The starting design is a 75-residue helical minibinder directed at a DUF5655 domain-containing protein from Proteus vulgaris. All structures and binding effects described here are computed predictions, not experimental measurements.

Target sequence: MEVRRSSYTLEDHPYIAIGASKDLYQAFRKEVLALDENVEEEFLKLYVAFKLDTNIVDVIPQVSGLLLSLNCKYTDIYDPKGICNDMTNIGHWGNGDVELRINNVSDISYAIQLIRQVIDMQIEG

Starting design: MEEFLRFLEELAPFLPFDELMDMLVEYLVRNGSFSDEELEEKFRMFMEELDMDISEEFYERKLEIFKKRYFSLAQ

Backbone model:
């Protein structure tokens, strides 16, 4: 009974390691890491965290797409496209109160804009 | 309880967190009457199985949602 797993890898997440969401994840990952040299990717048991001083976005791999949990309050995010969901009173994976789904590479640019807002909040706050 | 938590952990890659939490709530309502402090212990065991990386603030908020749902269902 080995219940202590202090490290996971990409291979523990088949949807993004070898599945249909692999290319989307790699494109998304590249853009998130480019936001700041100190952003780090951490593979967890059930999802992937991108961290600065604390988590900025938690990525839940899906069979076709990525579910993103943004570490901020719903009232603090500027979402003119209206694609973010308010998770304030709903249990969900990861940190924060904001969730959105991306399904293809064309969704990445807007998602990055949202993640930059999270980074800015953490630096100011 | 430990066996049920392992069952939930096996389902976790395939289900929303909210659904897993509701399954735990229903299980607890059917299997006893628990105080606030006892529910906090059960939730801690549940969260340990999932091994999430979340802040204390967001842990407490998930805990509050869990307890609210338990007491709402238990009447």
């Amino acid at each position: 009974m080995e219940v202590r797993r202090s490290s996971y890898t990409l291979e523990d997440h088949p949807y993004i390691a070898i599945g249909a969401s692999k290319d989307l994840y790699q494109a998304f990952r590249k853009e998130v890491l480019a936001l700041d040299e100190n952003v780090e990717e951490e593979f967890l048991k059930l999802y992937v965290a991108f961290k600065l001083d604390t988590n900025i976005v938690d990525v839940i791999p899906q069979v076709s797409g990525l579910l993103l949990s943004l570490n901020c309050k719903y009232t603090d995010i500027y979402d003119p496209k209206g694609i973010c969901n308010d998770m304030t009173n709903i249990g969900h994976w990861g940190n924060g109160d904001v969730e959105l789904r991306i399904n293809n590479v064309s969704d990445i640019s807007y998602a990055i804009q949202l993640i930059r807002q999270v980074i800015d909040m953490q630096i100011e706050g | 309880m430990e066996e049920f938590l392992r069952f939930l952990e096996e389902l976790a890659p395939f289900l929303p967190f909210d659904e897993l939490m509701d399954m735990l709530v229903e299980y607890l309502v059917r299997n006893g009457s628990f105080s606030d402090e006892e529910l906090e212990e059960k939730f801690r065991m549940f969260m340990e199985e999932l091994d999430m990386d979340i802040s204390e603030e967001f842990y407490e908020r998930k805990l509050e949602i869990f307890k609210k749902r338990y007491f709402s269902l238990a009447q």

The binder sits mainly against two target loops. At the first, binder Glu9 and Asp51 meet target Lys45, while binder Ala12, Pro13 and Leu50 cover target Leu46. At the second, several nonpolar binder residues surround target Trp93, binder Lys62 hydrogen-bonds to the loop's backbone, and binder Arg61 pairs with target Asp97. Binder Asp53 links the two loops through backbone hydrogen bonds.

## Mutant 1

For p.Ala12Leu + p.Phe58Trp, predicted binding to the target is lower than for the starting design. Leucine keeps alanine's contact with target Leu46 but loses target Trp93, and binder Pro13 also leaves Leu46. Tryptophan extends phenylalanine's reach to target Asn71, Cys72 and Asp97. The added bulk may unseat the binder despite these new contacts.

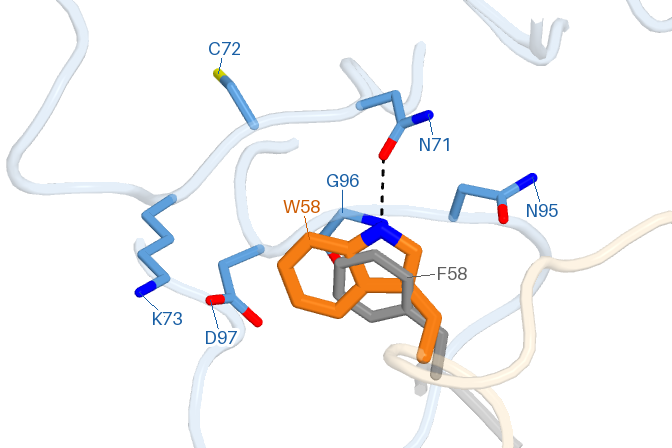
Mutation p.Phe58Trp near target Asn71, Cys72, Asn95 and Asp97, with the old side chain gray, the new one orange and target residues blue. Each close-up shows one of several predicted models, with close polar atoms joined by dashes; the text counts only contacts that most of the models share.

## Mutant 2

The p.Glu9Lys + p.Pro16Gly + p.Arg61Gln variant is expected to bind far less tightly than the starting design, and it has no reliable bound position. Lysine puts a positive charge where glutamate paired with target Lys45, glutamine cannot form arginine's salt bridge to target Asp97, and glycine may loosen a binder loop beside target Trp93. Their effects cannot be separated.

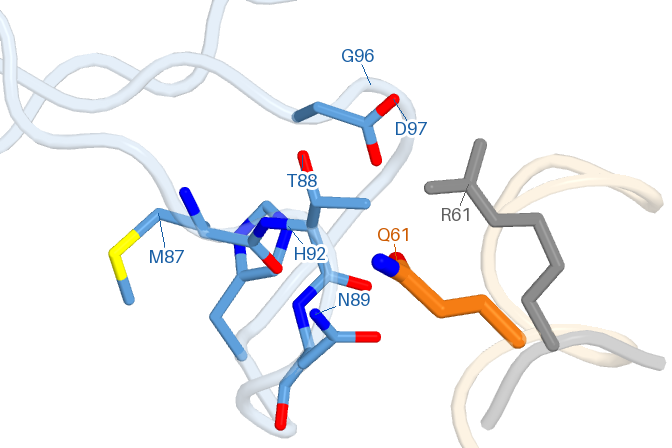
Mutation p.Arg61Gln, overlaid on the earlier design's pose, near target Thr88 and Asp97.

## Mutant 3

The predicted outcome of p.Ala12Met + p.Asp53Glu + p.Arg61Ile is a strongly destabilized complex, with no dependable geometry. Isoleucine cannot reproduce arginine's polar bonds to target Thr88 and Asp97. Glutamate keeps the charge that pairs with target Lys51, but its extra length may fit poorly, as may methionine against target Leu46 and Trp93.

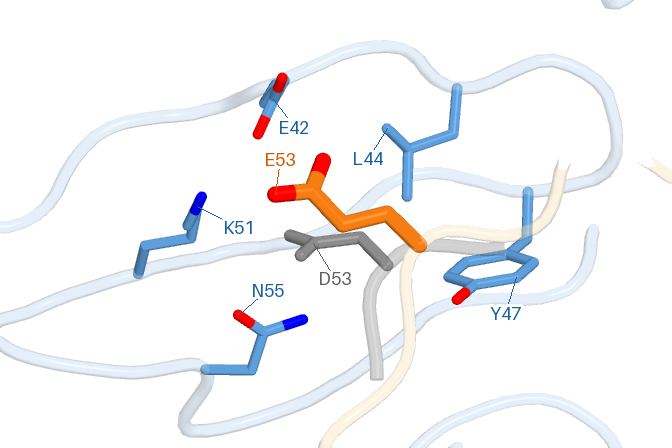
Mutation p.Asp53Glu, overlaid on the earlier design's pose, near target Glu42, Tyr47 and Lys51.

## Mutant 4

For p.Ala12Gly + p.Asp51Ser, computed binding is lower. Without alanine's methyl group, binder position 12 only grazes target Leu46 and Trp93, and glycine may also weaken the helix. Serine rests on target Lys45 as aspartate does, but that lysine's salt bridge shifts from binder Glu9 to Glu49.

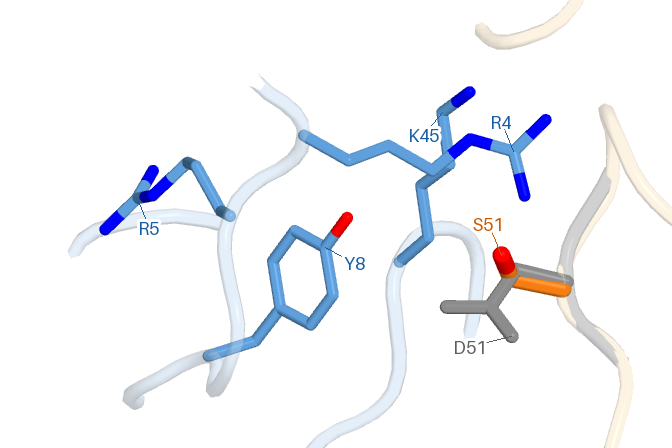
Mutation p.Asp51Ser near target Arg4, Tyr8 and Lys45.

## Mutant 5

The p.Leu15Ala + p.Ser55Lys variant is predicted to bind less tightly than the starting design. Binder position 15 stays marginal to target Trp93. Lysine retains serine's backbone bond to target Asn95 and adds a hydrogen bond to target Asn55. However, binder Asp53 loses its backbone bond to Asn55 and binder Ile54 leaves Asn95, suggesting that the new contact disturbs its neighbors.

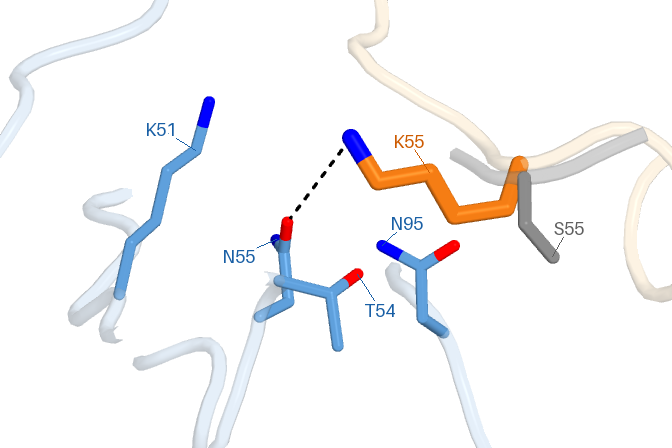
Mutation p.Ser55Lys near target Lys51, Asn55 and Asn95.

## Mutant 6

In the model, p.Leu20Val + p.Asp53Thr + p.Arg61Leu greatly destabilizes the complex and leaves the binder's placement uncertain. The mutations remove the charges that pair with target Lys51 and Asp97 and shorten a side chain lying against target Trp93. Any of these losses could contribute.

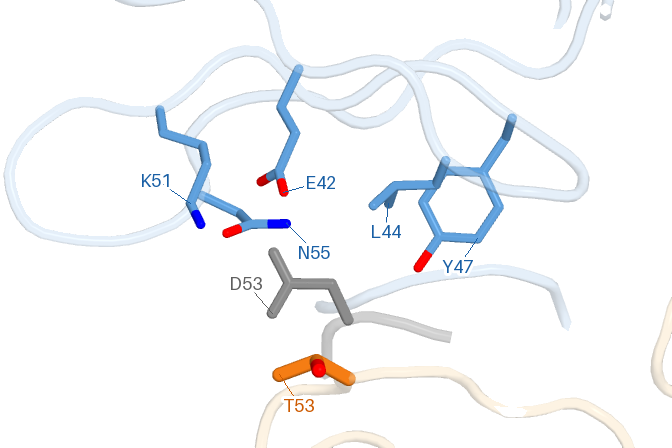
Mutation p.Asp53Thr, overlaid on the earlier design's pose, near target Leu44, Lys51 and Asn55.

## Mutant 7

For p.Asp51Tyr + p.Lys62Thr, predicted binding is much lower, and no trustworthy arrangement emerges. Threonine is probably too short to replace lysine's hydrogen bonds to the backbone of target His92 and Gly94. Tyrosine substitutes a bulky neutral ring for an acid beside target Lys45.

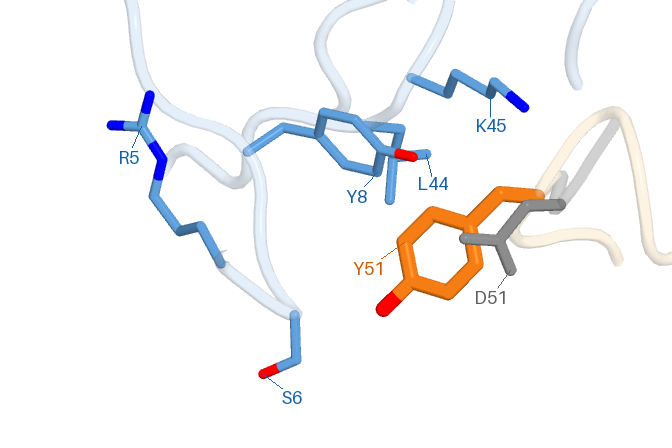
Mutation p.Asp51Tyr near target Arg5, Tyr8 and Lys45.

## Mutant 8

The p.Asp18Gln + p.Phe58Ser variant is expected to bind more tightly than the starting design. Glutamine keeps aspartate's contacts with target Ile90 and Gly91 and gains a bond between its own backbone and that of Gly91. Serine gives up phenylalanine's packing on target Gly96, stays against target Asn95 and hydrogen-bonds to the backbone of target Gly94. The backbone of binder Leu15 also bonds to target Trp93.

This glycine-rich target loop seems to suit polar partners for its exposed backbone. Both mutations are carried forward in the best design so far.

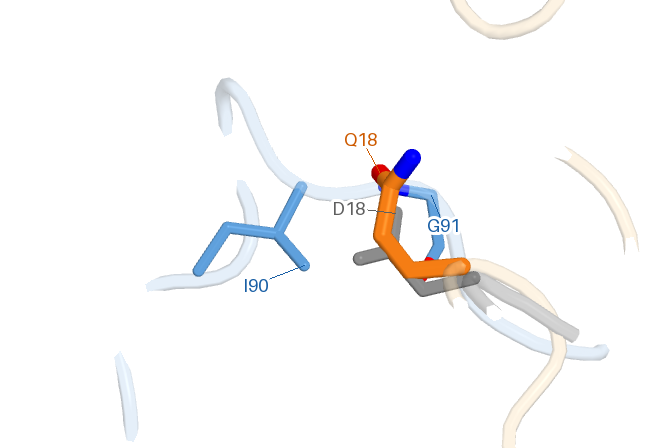
Mutation p.Asp18Gln near target Ile90 and Gly91.

## Mutant 9

The computed outcome of p.Phe14Trp + p.Gln18Asp is a much less stable complex than that of the best design so far. Either aromatic side chain only brushes target Tyr15. With aspartate restored, the newly gained backbone bonds to target Gly91 and Trp93 disappear. This suggests that glutamine helps at binder position 18, although a cost from tryptophan cannot be excluded.

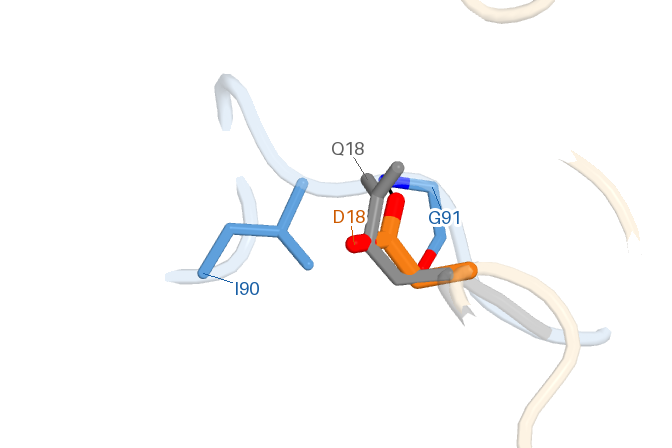
Mutation p.Gln18Asp near target Ile90 and Gly91.

## Mutant 10

For p.Ala12Asn + p.Arg61Tyr, modelled binding is far lower, with no well-defined docking. Asparagine brings a polar amide to the spot where alanine meets the nonpolar surfaces of target Leu46 and Trp93. Tyrosine cannot form arginine's salt bridge with target Asp97. Both are plausible mismatches.

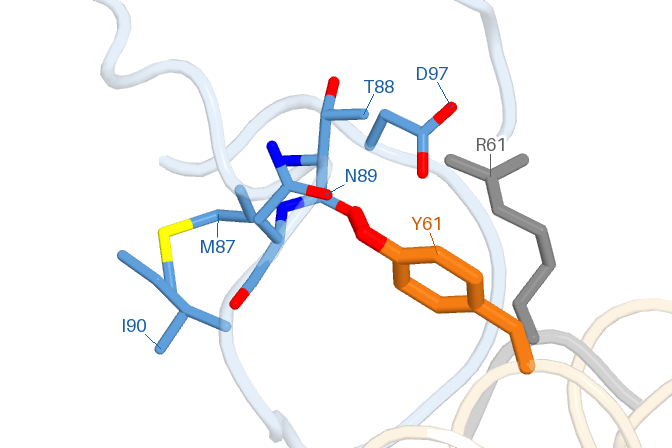
Mutation p.Arg61Tyr near target Thr88, Asn89 and Asp97.

## Mutant 11

The p.Arg6Leu + p.Ser58Gln + p.Arg61Leu variant is predicted to bind less tightly than the best design so far. Binder position 6 has no lasting target contact before or after. Glutamine moves serine's hydrogen bond from the backbone of target Gly94 to that of Gly96. Binder Leu61 loses arginine's bonds to target Thr88 and Asp97, a likely contributor to the decline.

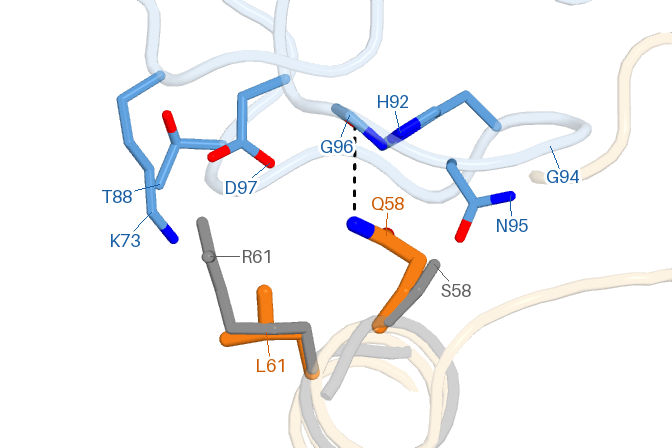
Mutations p.Ser58Gln + p.Arg61Leu near target Thr88, Gly94, Gly96 and Asp97.

## Mutant 12

The combination p.Phe17Val + p.Glu49Asp + p.Asp53Lys is predicted to destabilize the complex severely, and the binder cannot be placed reliably. Valine probably cannot cover target Gly91, His92 and Trp93 as phenylalanine does. Lysine reverses the charge facing target Lys51, although target Glu42 is also close. Binder position 49 bonds to target Lys45 through its backbone, so that mutation may matter less.

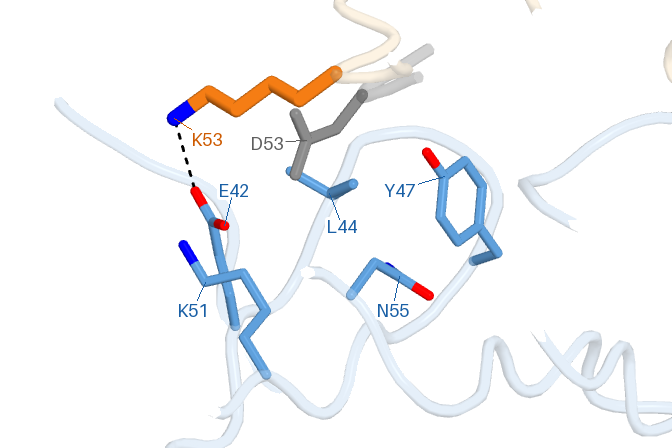
Mutation p.Asp53Lys near target Glu42, Lys51 and Asn55.

## Mutant 13

For p.Glu10Met + p.Met52Gln + p.Arg61Gln, predicted binding is about steady, and the mutations are not kept. Binder position 10 still makes no consistent contact. Binder Gln52 preserves methionine's packing on target Tyr47 and Trp93 and adds a bond to the backbone of target Gly94. Binder Gln61 still bonds to target Thr88 and replaces the salt bridge to target Asp97 with a hydrogen bond.

Elsewhere, binder Glu57 pairs with target Lys73 and binder Ser58 bonds to target Asn95, while binder Leu15 loses its bond to target Trp93. Gains and losses may balance, and Gln61 alone seems unlikely to explain mutant 2.

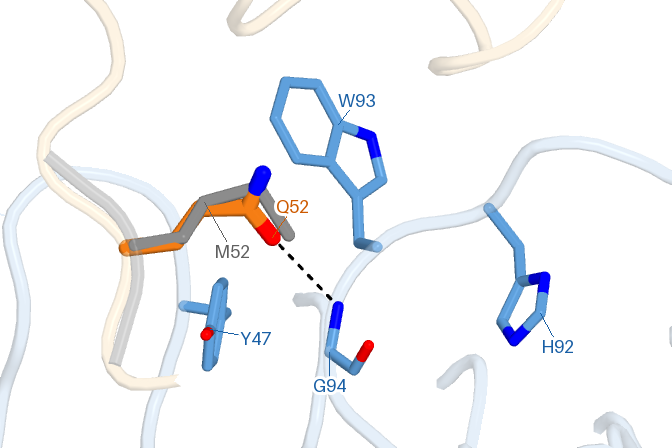
Mutation p.Met52Gln near target Tyr47, Trp93 and Gly94.

## Mutant 14

The p.Asp51Glu + p.Arg61Lys variant is expected to bind more tightly than the best design so far. Where aspartate merely rests on target Lys45, the longer glutamate forms a salt bridge with it and a hydrogen bond with target Tyr8. Lysine loses arginine's bond to target Thr88 but keeps the salt bridge to target Asp97. Binder Asp53 also gains a hydrogen bond to target Asn55. Glutamate's reach is a plausible explanation, though it is not tested alone, and both mutations are carried forward.

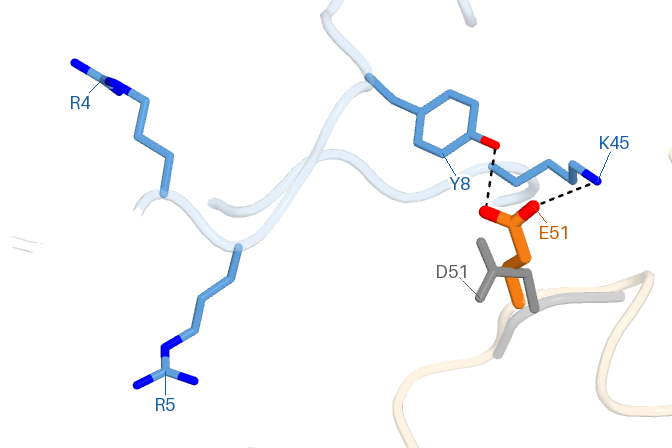
Mutation p.Asp51Glu near target Arg4, Tyr8 and Lys45.

## Mutant 15

The modelled outcome of p.Gln18Met + p.Met52Ile is a greatly destabilized complex with no convincing bound arrangement. Methionine lacks the amide with which glutamine can bond to the backbone of target Gly91. Isoleucine branches close to the main chain and may fit target Tyr47 and Trp93 less well than flexible methionine or glutamine.

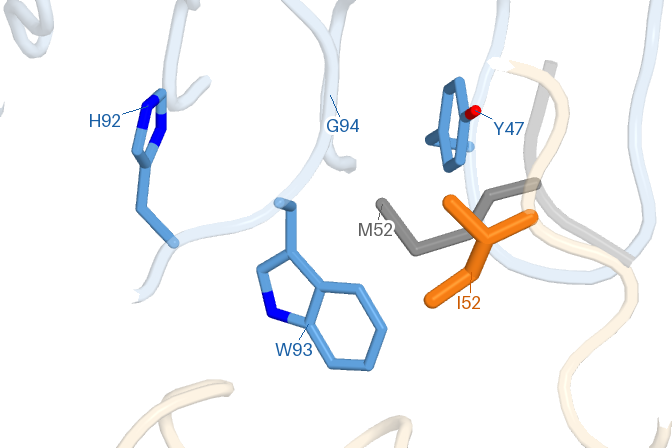
Mutation p.Met52Ile near target Tyr47 and Trp93.

## Mutant 16

For p.Glu9Gln + p.Glu51Ser, computed binding is lower. Both new side chains still touch target Lys45, but neither forms a salt bridge. The hydrogen bond to target Tyr8 disappears, as does the recently gained bond from binder Asp53 to target Asn55. Contact alone appears to be a poor substitute for negative charge around this lysine.

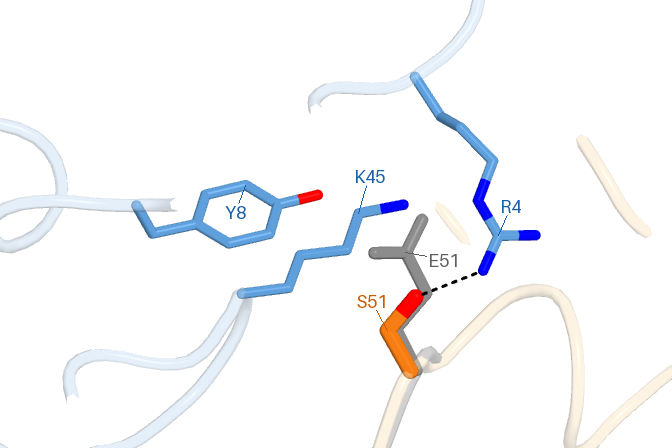
Mutation p.Glu51Ser near target Arg4, Tyr8 and Lys45.

## Mutant 17

The p.Met21Glu + p.Glu49Val + p.Ile54Leu variant is predicted to bind more tightly than the best design so far, and its mutations are kept. Binder position 21, previously without steady contact, now just reaches target Gly91. Valine retains the backbone bond to target Lys45, and leucine lies against target Gly94 and Asn95 as isoleucine does. Binder Ser58 switches its hydrogen bond from target Gly94 to Asn95, and binder Leu15 loses its bond to target Trp93. These contacts do not clearly explain the gain.

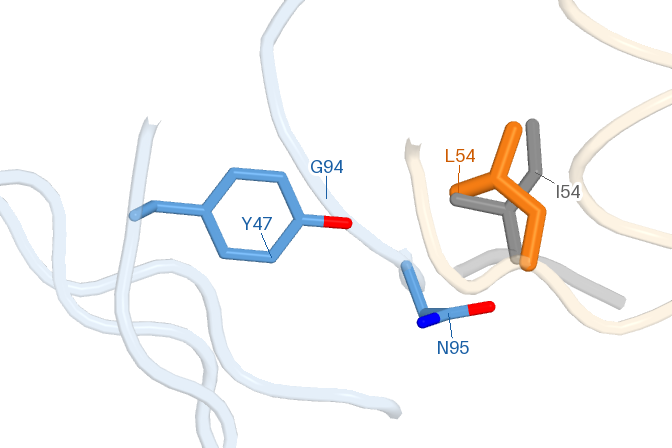
Mutation p.Ile54Leu near target Tyr47, Gly94 and Asn95.

## The final design and what the target favors

Mutant 17 is the best design overall, with a confidently modelled interface and far better predicted binding than the start. It carries p.Asp18Gln + p.Met21Glu + p.Glu49Val + p.Asp51Glu + p.Ile54Leu + p.Phe58Ser + p.Arg61Lys.

Final design: MEEFLRFLEELAPFLPFQELEDMLVEYLVRNGSFSDEELEEKFRMFMEVLEMDLSEESYEKKLEIFKKRYFSLAQ

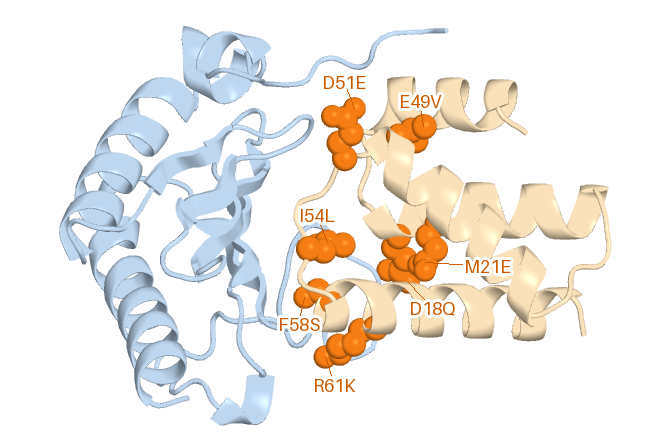
The final complex, with the target pale blue, the binder pale orange and side chains that differ from the start as orange spheres.

Because the mutations come in groups, preferences at single positions remain inferences. The predictions favor a nonpolar patch over target Leu46 and Trp93, formed by binder Ala12, Pro13, Phe17, Leu20, Leu50 and Met52, with glutamine apparently tolerated at position 52. Around it they favor complementary charges: binder Glu9 and Glu51 at target Lys45, binder Asp53 at target Lys51, and binder Lys61 at target Asp97. In the final model, binder Glu51 also engages target Arg4 and Tyr8.

Along the target's glycine-rich loop, the predictions favor glutamine at binder position 18, although it retains only its packing on target Ile90 in the final model. They also favor a small polar side chain at binder position 58 and a long hydrogen-bond donor at 62, with the backbone bonds of binder positions 53 and 55 intact.

On the binder, they argue against replacing Ala12 or Asp53, removing the acids at positions 9 and 51, putting valine at 17 or 20 or isoleucine at 52, shortening Lys62, and placing a nonpolar or aromatic side chain at 61.